# Minibinder design against a bacterial aspartate ammonia-lyase

The target is a bacterial aspartate ammonia-lyase, possibly a single domain of it.

Target sequence: MISKTTLLGAAGEHYVMAQLLTRGLIAALAPQGVPNLDIVVSDIEGRRQFGVQVKSRQNRGSDGGWHMGEKHETIAAPSLFYCFVDFGDIGETVPVCYILPSETVAKVIRETHQAWLSRPGRLGQVRNNSKLRRLVPDYSSAYAPDPPVYALGWLDPYREAWHLLPSPDDASD

Starting minibinder, 64 residues: PSFEDYDDDEKVSLLLTFLEDKGIDIDIDDVVSDDMEIDEVVDKLLKIMDDHGLSIEDVEEYIQ

Modelled complex:
């Protein structure tokens, strides 16, 4: 049985593939079960290859973020990028993609998790260091009461930032 | 405080830690889907706990 959330993930991967193809890149889905990589990308001349991992969400009244895991704190490579797809209201809005280098994502998730972990919970309890991570557009609650580095707007430079992806002119092999 | 007093994000962190300490290896990618709300993650973890014969009382002892 395919769940609703499984279909959203597939939709995100196909949406990102379509975006890459319209920009003149060859894109193919990685084989099922390959960890940390959803799409393999190459320019048409075969000079530059990179990988994309896709994370998807839609509006369901949540905080606007994507679920991540502890492993994403250490997955960092110059040739690996994330695309976070926000479908908004399915069928009513145009999806928005946020393109980030994996090194940026690893840094953000590590720093924001440590900030959250370092503060007591609402009941004054010591927070549990689980494997769950979150990438969110506004980390202010993780840093309260101090001003956070990753407050609302920190994700804006990555909105539709397809130019961050490697181009054939960057090939230096 | 009891388990039910925790905010949902705290419940997830607690349950994940509890299950790992009980020797149940949880892969986040298998438990958390892209479009799940945090309360849905809590419910899924509680089901995993129940499937392994563990109860809320076991969690309450763990909190101590």
């Amino acid at each position: 049985m395919i769940s609703k959330t499984t279909l959203l993930g597939a939709a995100g991967e196909h949406y990102v593939m379509a975006q890459l193809l319209t920009r003149g890149l060859i894109a193919a889905l990685a084989p099922q079960g390959v960890p940390n990589l959803d799409i393999v990308v190459s320019d048409i001349e075969g000079r530059r290859q990179f990988g994309v991992q896709v994370k998807s969400r839609q509006n369901r009244g949540s905080d606007g973020g994507w679920h991540m895991g502890e492993k994403h704190e250490t997955i960092a490579a110059p040739s690996l990028f994330y695309c976070f797809v926000d479908f908004g209201d399915i069928g009513e809005t145009v999806p928005v993609c946020y393109i980030l280098p994996s090194e940026t994502v690893a840094k953000v998730i590590r720093e924001t998790h440590q900030a959250w972990l370092s503060r007591p919970g609402r009941l004054g309890q010591v927070r549990n260091n689980s494997k769950l991570r979150r990438l969110v557009p506004d980390y202010s609650s993780a840093y309260a009461p101090d001003p956070p580095v990753y407050a609302l707007g920190w994700l804006d430079p990555y909105r539709e930032a397809w130019h961050l992806l490697p181009s054939p002119d960057d090939a230096s092999d | 405080p009891s388990f039910e007093d925790y905010d949902d994000d705290e419940k997830v962190s607690l349950l994940l830690t509890f299950l790992e300490d009980k020797g149940i290896d949880i892969d986040i990618d298998d438990v958390v889907s892209d479009d799940m709300e945090i309360d849905e993650v809590v419910d899924k973890l509680l089901k995993i706990m129940d499937d392994h014969g563990l109860s809320i009382e076991d969690v309450e002892e763990y909190i101590q």

The target's site combines strand residues, including S56, H67 and L132, with loops carrying the basic residues R60, R122, R127 and K131. The binder meets it mainly through its opening loop, helix 1 and the loop leading into helix 2.

All structures and outcomes here are computed, not measured, and real binding may differ. Each mutant makes substitutions in the baseline, the best binder so far.

## Mutant 1

With L to V at position 14 and I to M at position 28, predicted binding drops. In the baseline, L14 in helix 1 grazes the target's N128, and loop residue I28 rests against its K131 and L132. The mutant cannot be placed reliably, so neither substitution can be singled out.

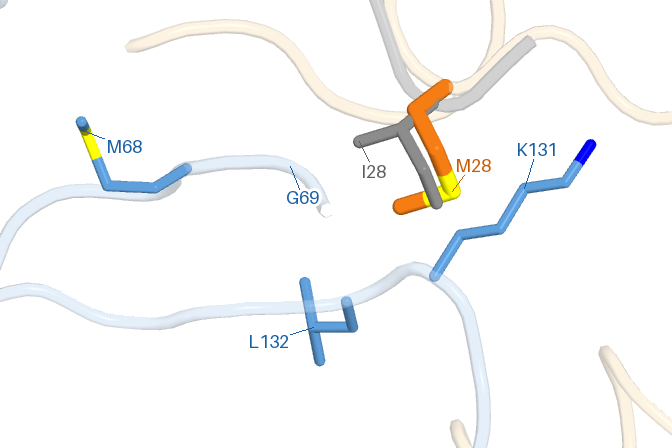
I to M at position 28, with the old side chain gray, the new one orange and target residues M68, G69, K131 and L132 blue. Throughout, dashed lines are the polar contacts of just the one model drawn; the text goes by what most predictions agree on, which may be fewer bonds.

## Mutant 2

D to Y at position 5 and I to F at position 28 render the binder less potent in the prediction. Y5 keeps the backbone hydrogen bond to target R122 and meets target L123, which the binder's P1 leaves. F28 extends onto target M68 and G69. These broader contacts do not explain the decline.

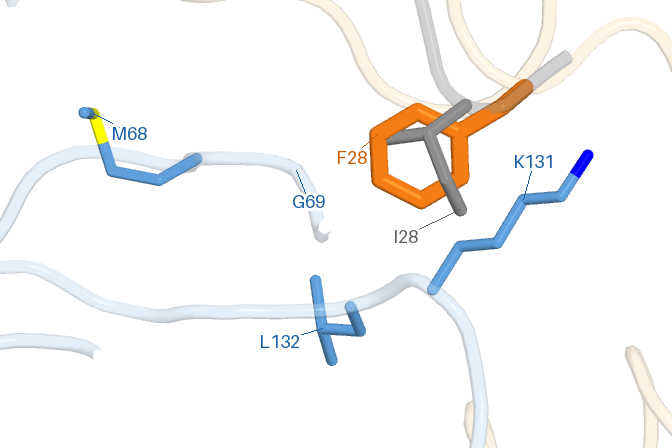
I to F at position 28, beside target M68, G69, K131 and L132.

## Mutant 3

Carrying V to A at position 42, the modelled complex appears more stable, and this mutant becomes the baseline. Neither side chain at this helix 2 position makes lasting contact with the target. The benefit may be indirect, perhaps through the binder's own packing.

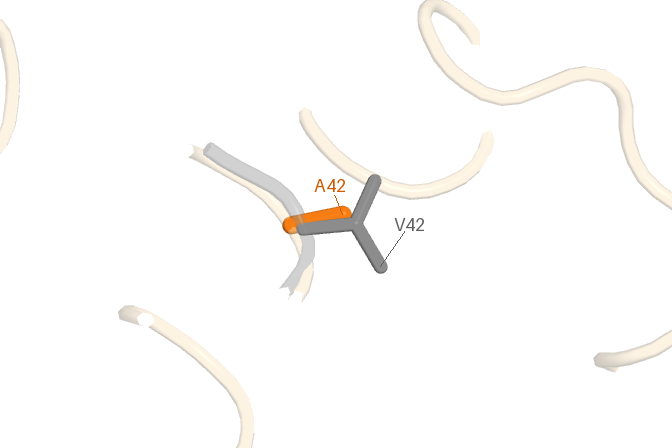
V to A at position 42, with no target residue near enough to draw.

## Mutant 4

After E to Q at position 10, S to Q at 13, I to F at 28 and E to A at 40, predicted binding deteriorates sharply. No dependable binding geometry emerges. The baseline's E10 and E40 form salt bridges with target R127 and R60, so neutralizing both is a plausible cause, though the other substitutions may contribute.

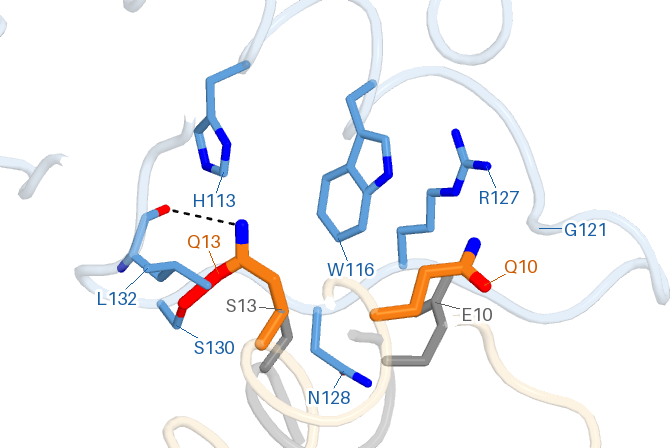
S to Q at position 13 and E to Q at 10, near target W116, R127, N128 and S130.

## Mutant 5

Benchmarked against the baseline, the mutant with L to I at position 14, I to Y at 28, D to R at 34 and M to R at 36 ranks far lower for predicted binding. R34 trades a hydrogen bond to the target's S56 backbone for salt bridges with the target's E13 and D38. The binder's D35 also loses its backbone bond to target R60.

Y28 adds hydrogen bonds to the target backbone, R36 retains its backbone bond to target H67, and I14 only skims target N128. Two new arginines may suit this basic site poorly, but their effect is not isolated.

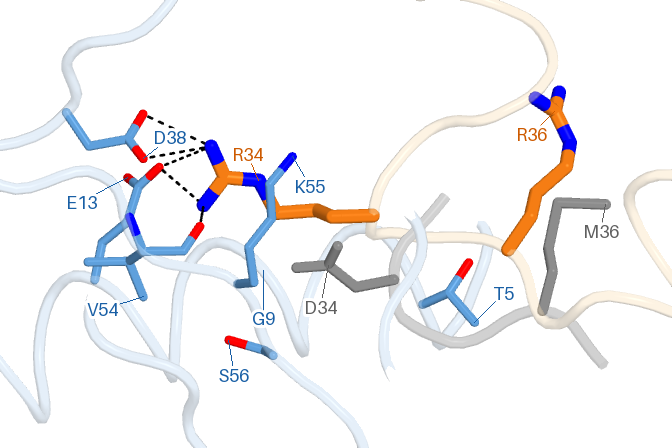
D to R at position 34 and M to R at 36, near target G9, E13, D38 and S56.

## Mutant 6

Carrying I to W at position 28 and V to L at 32, the binder is expected to bind much more weakly. W28 still lies against target K131 and L132, while L32 reaches L132 as well as target H67. The binder's L14 loses its packing against target N128. Extra bulk in the loop may shift how helix 1 sits.

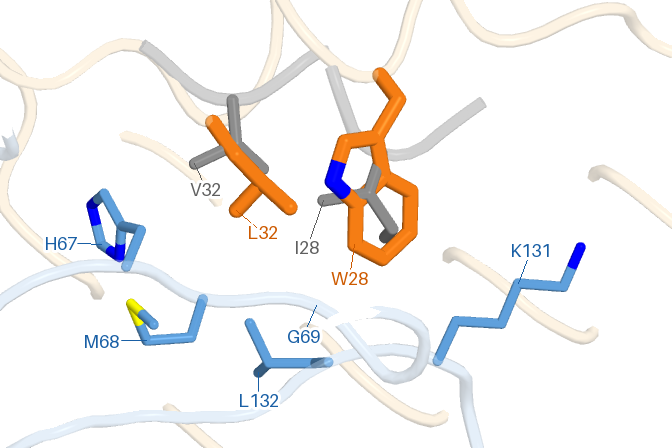
I to W at position 28 and V to L at 32, beside target H67, K131 and L132.

## Mutant 7

With E to S at position 10, computed binding drops. Glutamate here in helix 1 lies along target R127 and pairs with its charge, whereas serine hydrogen-bonds to target Q125. This lone substitution suggests that a neutral hydrogen bond cannot replace the arginine contact.

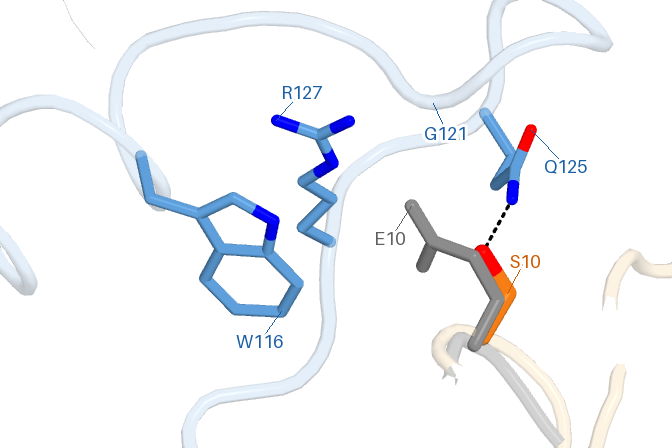
E to S at position 10, near target Q125 and R127.

## Mutant 8

I to V at position 28 leaves the binder's predicted potency about the same. Valine reaches the same target residues, K131 and L132, so isoleucine's extra carbon seems dispensable. The baseline keeps I28.

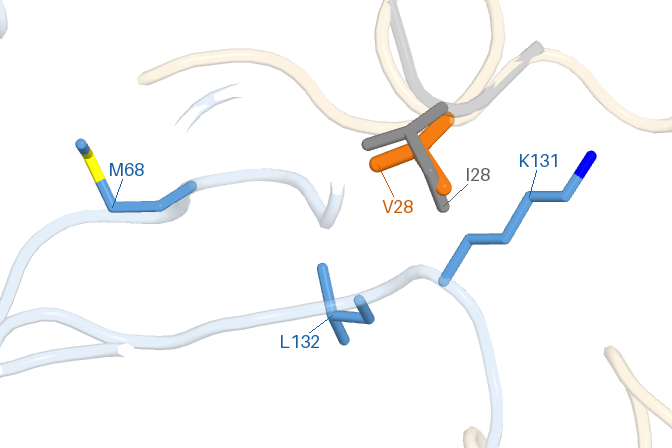
I to V at position 28, beside target M68, K131 and L132.

## Mutant 9

Carrying Y to K at position 6, D to E at 7, V to G at 12 and I to A at 38, the modelled complex appears far less stable. Its arrangement is uncertain. In the baseline, Y6 leans on target L123 and Q125, and D7 pairs with target R122, while V12 and I38 make only glancing contact. Losing the aromatic ring could loosen the opening loop, and glycine could destabilize helix 1.

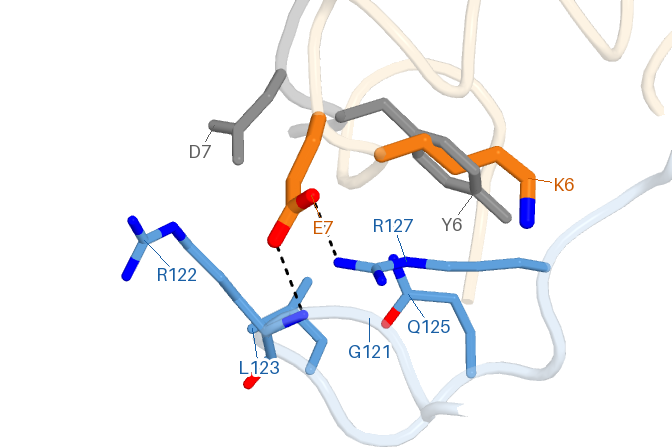
D to E at position 7 and Y to K at 6, near target R122, L123 and Q125.

## Mutant 10

After E to N at position 10, D to G at 25, D to K at 27 and D to P at 35, computed binding deteriorates greatly. The model finds no convincing placement. Positions 25 and 27 have little contact to lose, but E10 pairs with target R127 and the D35 backbone bonds to target R60. Removing four acids probably hurts against a basic site, and proline may distort the loop.

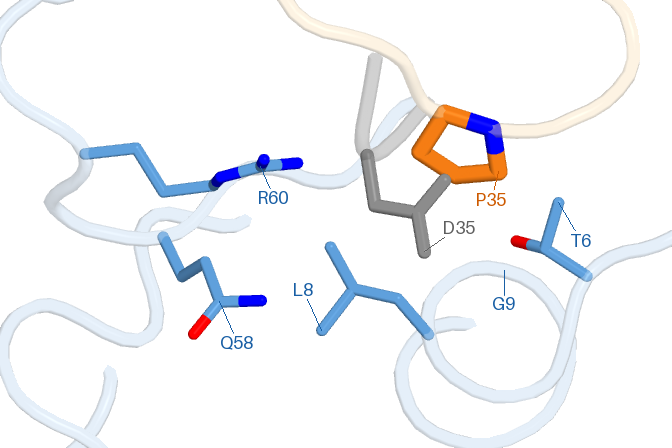
D to P at position 35, overlaid on the baseline pose near target T6, L8 and R60.

## Mutant 11

Against the baseline, the mutant with D to E at position 9 and T to Q at 17 ranks far lower for predicted binding. Both sit in helix 1. E9 meets target W116 more fully, while Q17 still brushes target N128 and N129 but no longer S130. These modest changes leave the large loss unexplained.

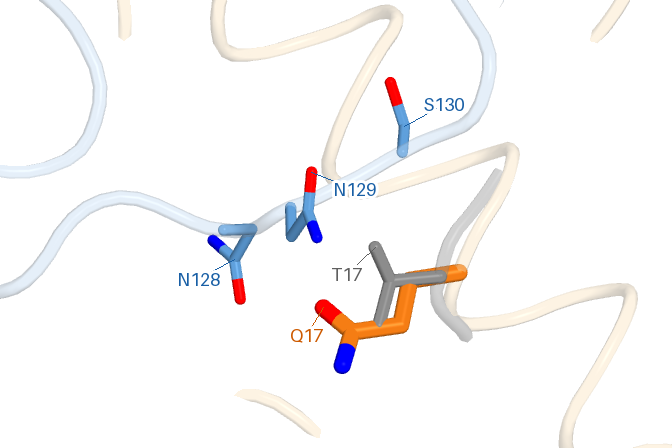
T to Q at position 17, beside target N128, N129 and S130.

## Mutant 12

Carrying E to D at position 10 and T to V at 17, the binder is predicted to be stronger and becomes the baseline. D10 preserves the salt bridge to target R127 and adds a hydrogen bond to target Q125. V17, with a methyl in place of threonine's hydroxyl, settles against target N128 and S130. Either substitution, or both, could supply the gain.

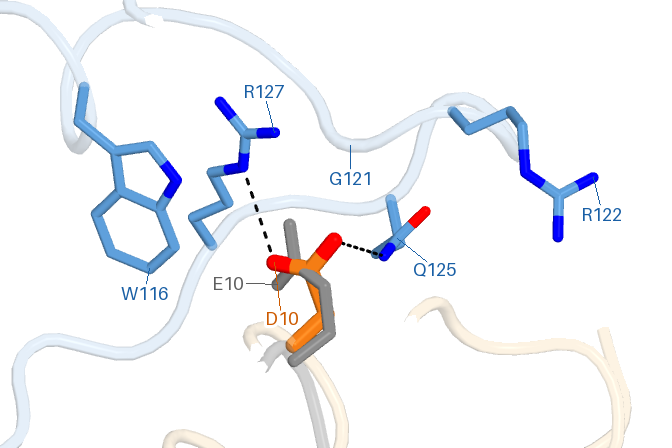
E to D at position 10, near target W116, Q125 and R127.

## Mutant 13

With I to D at position 28 and E to Q at 40, modelled binding drops steeply. No trustworthy pose remains. D28 puts a charge where a nonpolar side chain met target L132, and Q40 cannot form the salt bridge to target R60. Both are plausible liabilities.

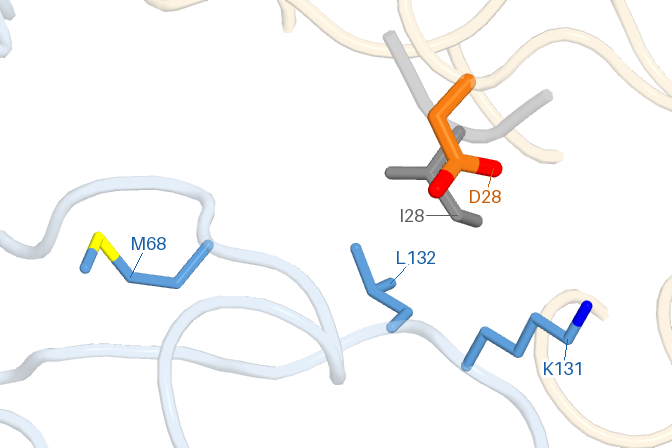
I to D at position 28, overlaid on the baseline pose near target M68, K131 and L132.

## Mutant 14

S to D at position 13, I to V at 28, E to L at 37 and I to F at 38 render the binder more potent in the prediction. All four enter the baseline.

D13 stays against target N128 and hydrogen-bonds to target S130. In helix 2, F38 spreads across target H67, L132 and R134, where isoleucine only grazed L132. V28 keeps target K131 but leaves L132, and L37 keeps target R60 but leaves S62. The ring's coverage of the strands and the acid's hydrogen bond are likely contributors, though neither is tested alone.

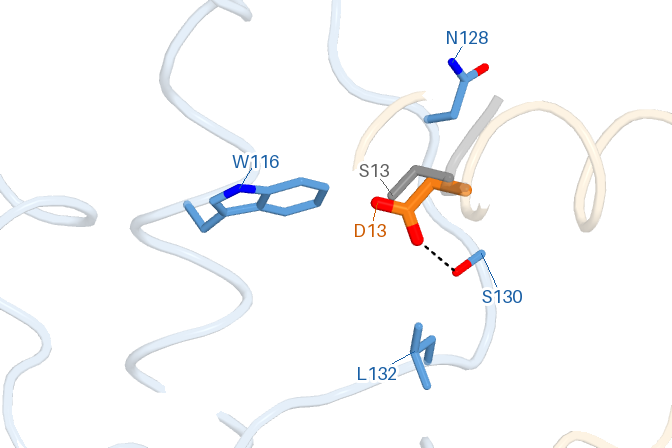
S to D at position 13, near target W116, N128, S130 and L132.

## Mutant 15

Carrying P to F at position 1, the modelled complex appears about as stable as the baseline. Both residues rest on target L123, so a larger ring at the chain's tip seems to add little. P1 stays.

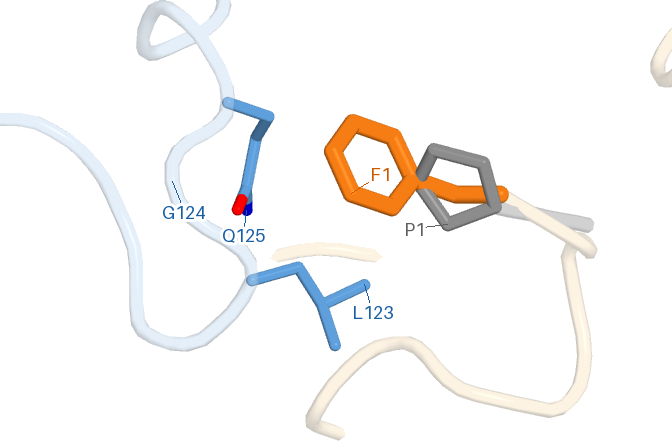
P to F at position 1, beside target L123, G124 and Q125.

## Mutant 16

After D to S at position 7, D to Q at 13, L to I at 14 and D to L at 29, predicted binding deteriorates severely. The binder's placement becomes unreliable. The removed aspartates supply salt bridges to target R122 and K71 and a hydrogen bond to target S130, while L14 meets target N128. Lost charge pairing is again a reasonable explanation.

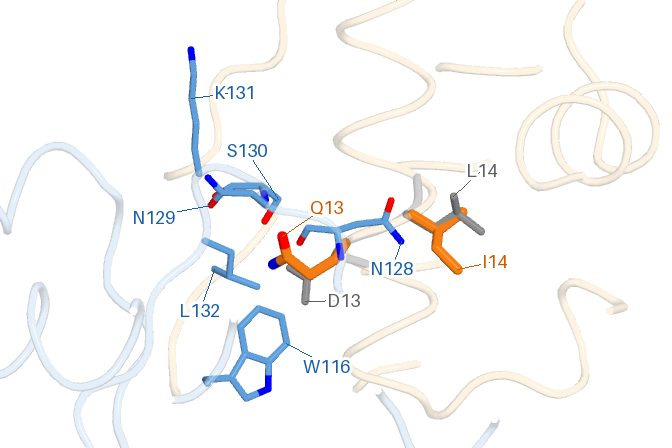
D to Q at position 13 and L to I at 14, overlaid on the baseline pose near target N128 and S130.

## Mutant 17

Compared with the baseline, S to E at position 33 ranks about equally for predicted binding. This loop glutamate only skims target T6 and H67. Elsewhere, the binder's E20 pairs with target K131 and its D34 meets target K55, without evident benefit. S33 stays.

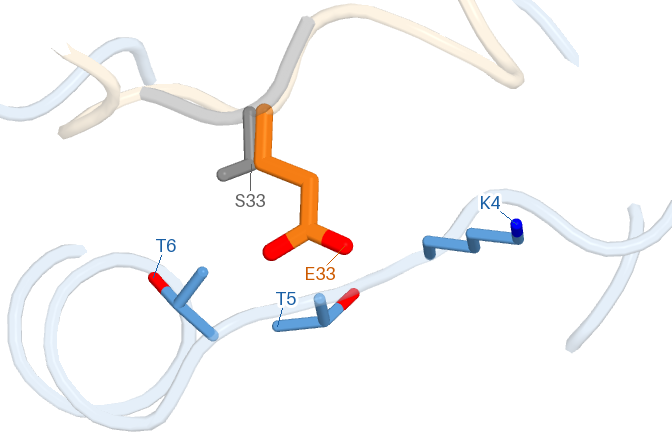
S to E at position 33, near target K4, T5 and T6.

## Mutant 18

Carrying D to W at position 29, the binder is expected to be weaker. Tryptophan covers target M68, G69, K71 and H72, but the salt bridge to K71 disappears and the binder's neighbouring V28 leaves target K131. Charge pairing seems more valuable at this loop position than added surface.

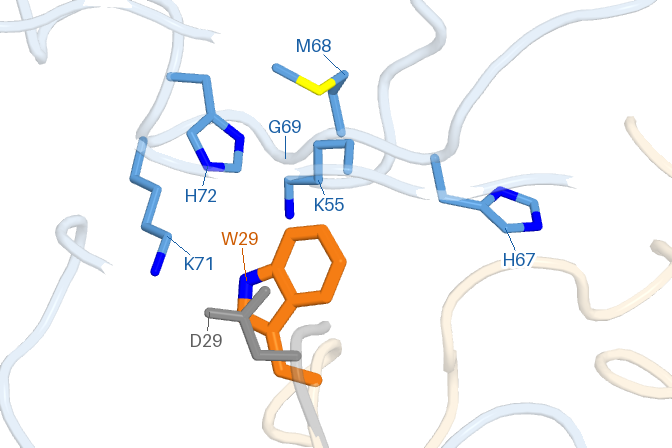
D to W at position 29, beside target M68, G69, K71 and H72.

## Mutant 19

With D to W at position 5, L to T at 14, D to Y at 29 and S to V at 33, predicted binding falls sharply. No clear binding mode emerges. Y29 cannot form the salt bridge to target K71, and T14 offers less nonpolar surface for target N128. The baseline's D5 bonds to target R122 through its backbone and S33 is peripheral, but individual effects cannot be separated.

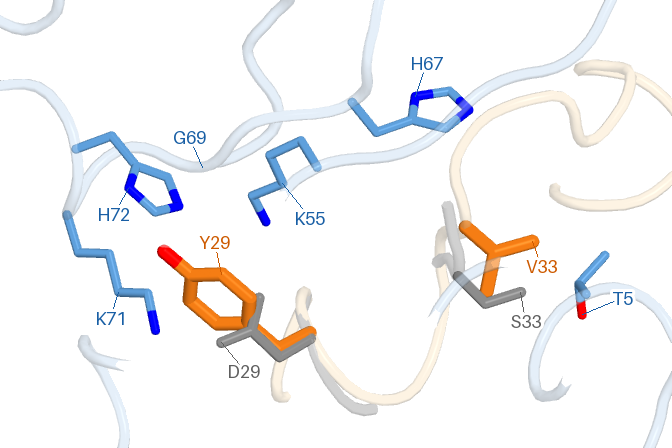
D to Y at position 29 and S to V at 33, overlaid on the baseline pose near target H67 and K71.

## The resulting design

The best design is mutant 14, whose predicted binding is far better than the starting design's. It carries D10, D13, V17, V28, L37, F38 and A42.

Final sequence: PSFEDYDDDDKVDLLLVFLEDKGIDIDVDDVVSDDMLFDEVADKLLKIMDDHGLSIEDVEEYIQ

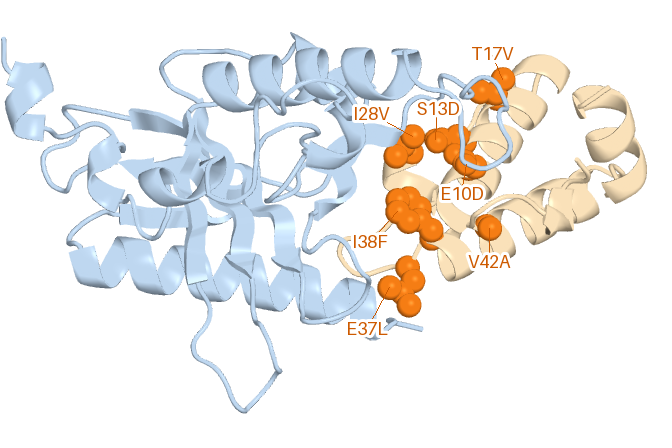
The final complex, with the target pale blue, the binder pale orange and side chains that differ from the start as orange spheres.

## What the target wants

The predictions favor acids at binder positions 7, 10, 29, 35 and 40, facing the target's R122, R127, K71 and, for the last two, R60. The evidence is most direct at 10 and 29, where single substitutions remove the charge. The favored design also has D13 hydrogen-bonding to target S130, and a loop at 34 to 36 that bonds to target S56, R60 and H67.

For packing, the predictions favor a design with aromatic Y6 against target L123, aromatic F38 over target H67, L132 and R134, and aliphatic residues at 14, 16 and 17 along target N128 and S130. Isoleucine or valine suits position 28, and alanine is preferred to valine at 42, away from the interface.

They argue against stripping acids from the interface or trading a salt bridge for bulk. Larger or charged residues at 28 also look risky, although they appear only alongside other substitutions. Extra contacts alone are a poor guide to predicted binding at this site.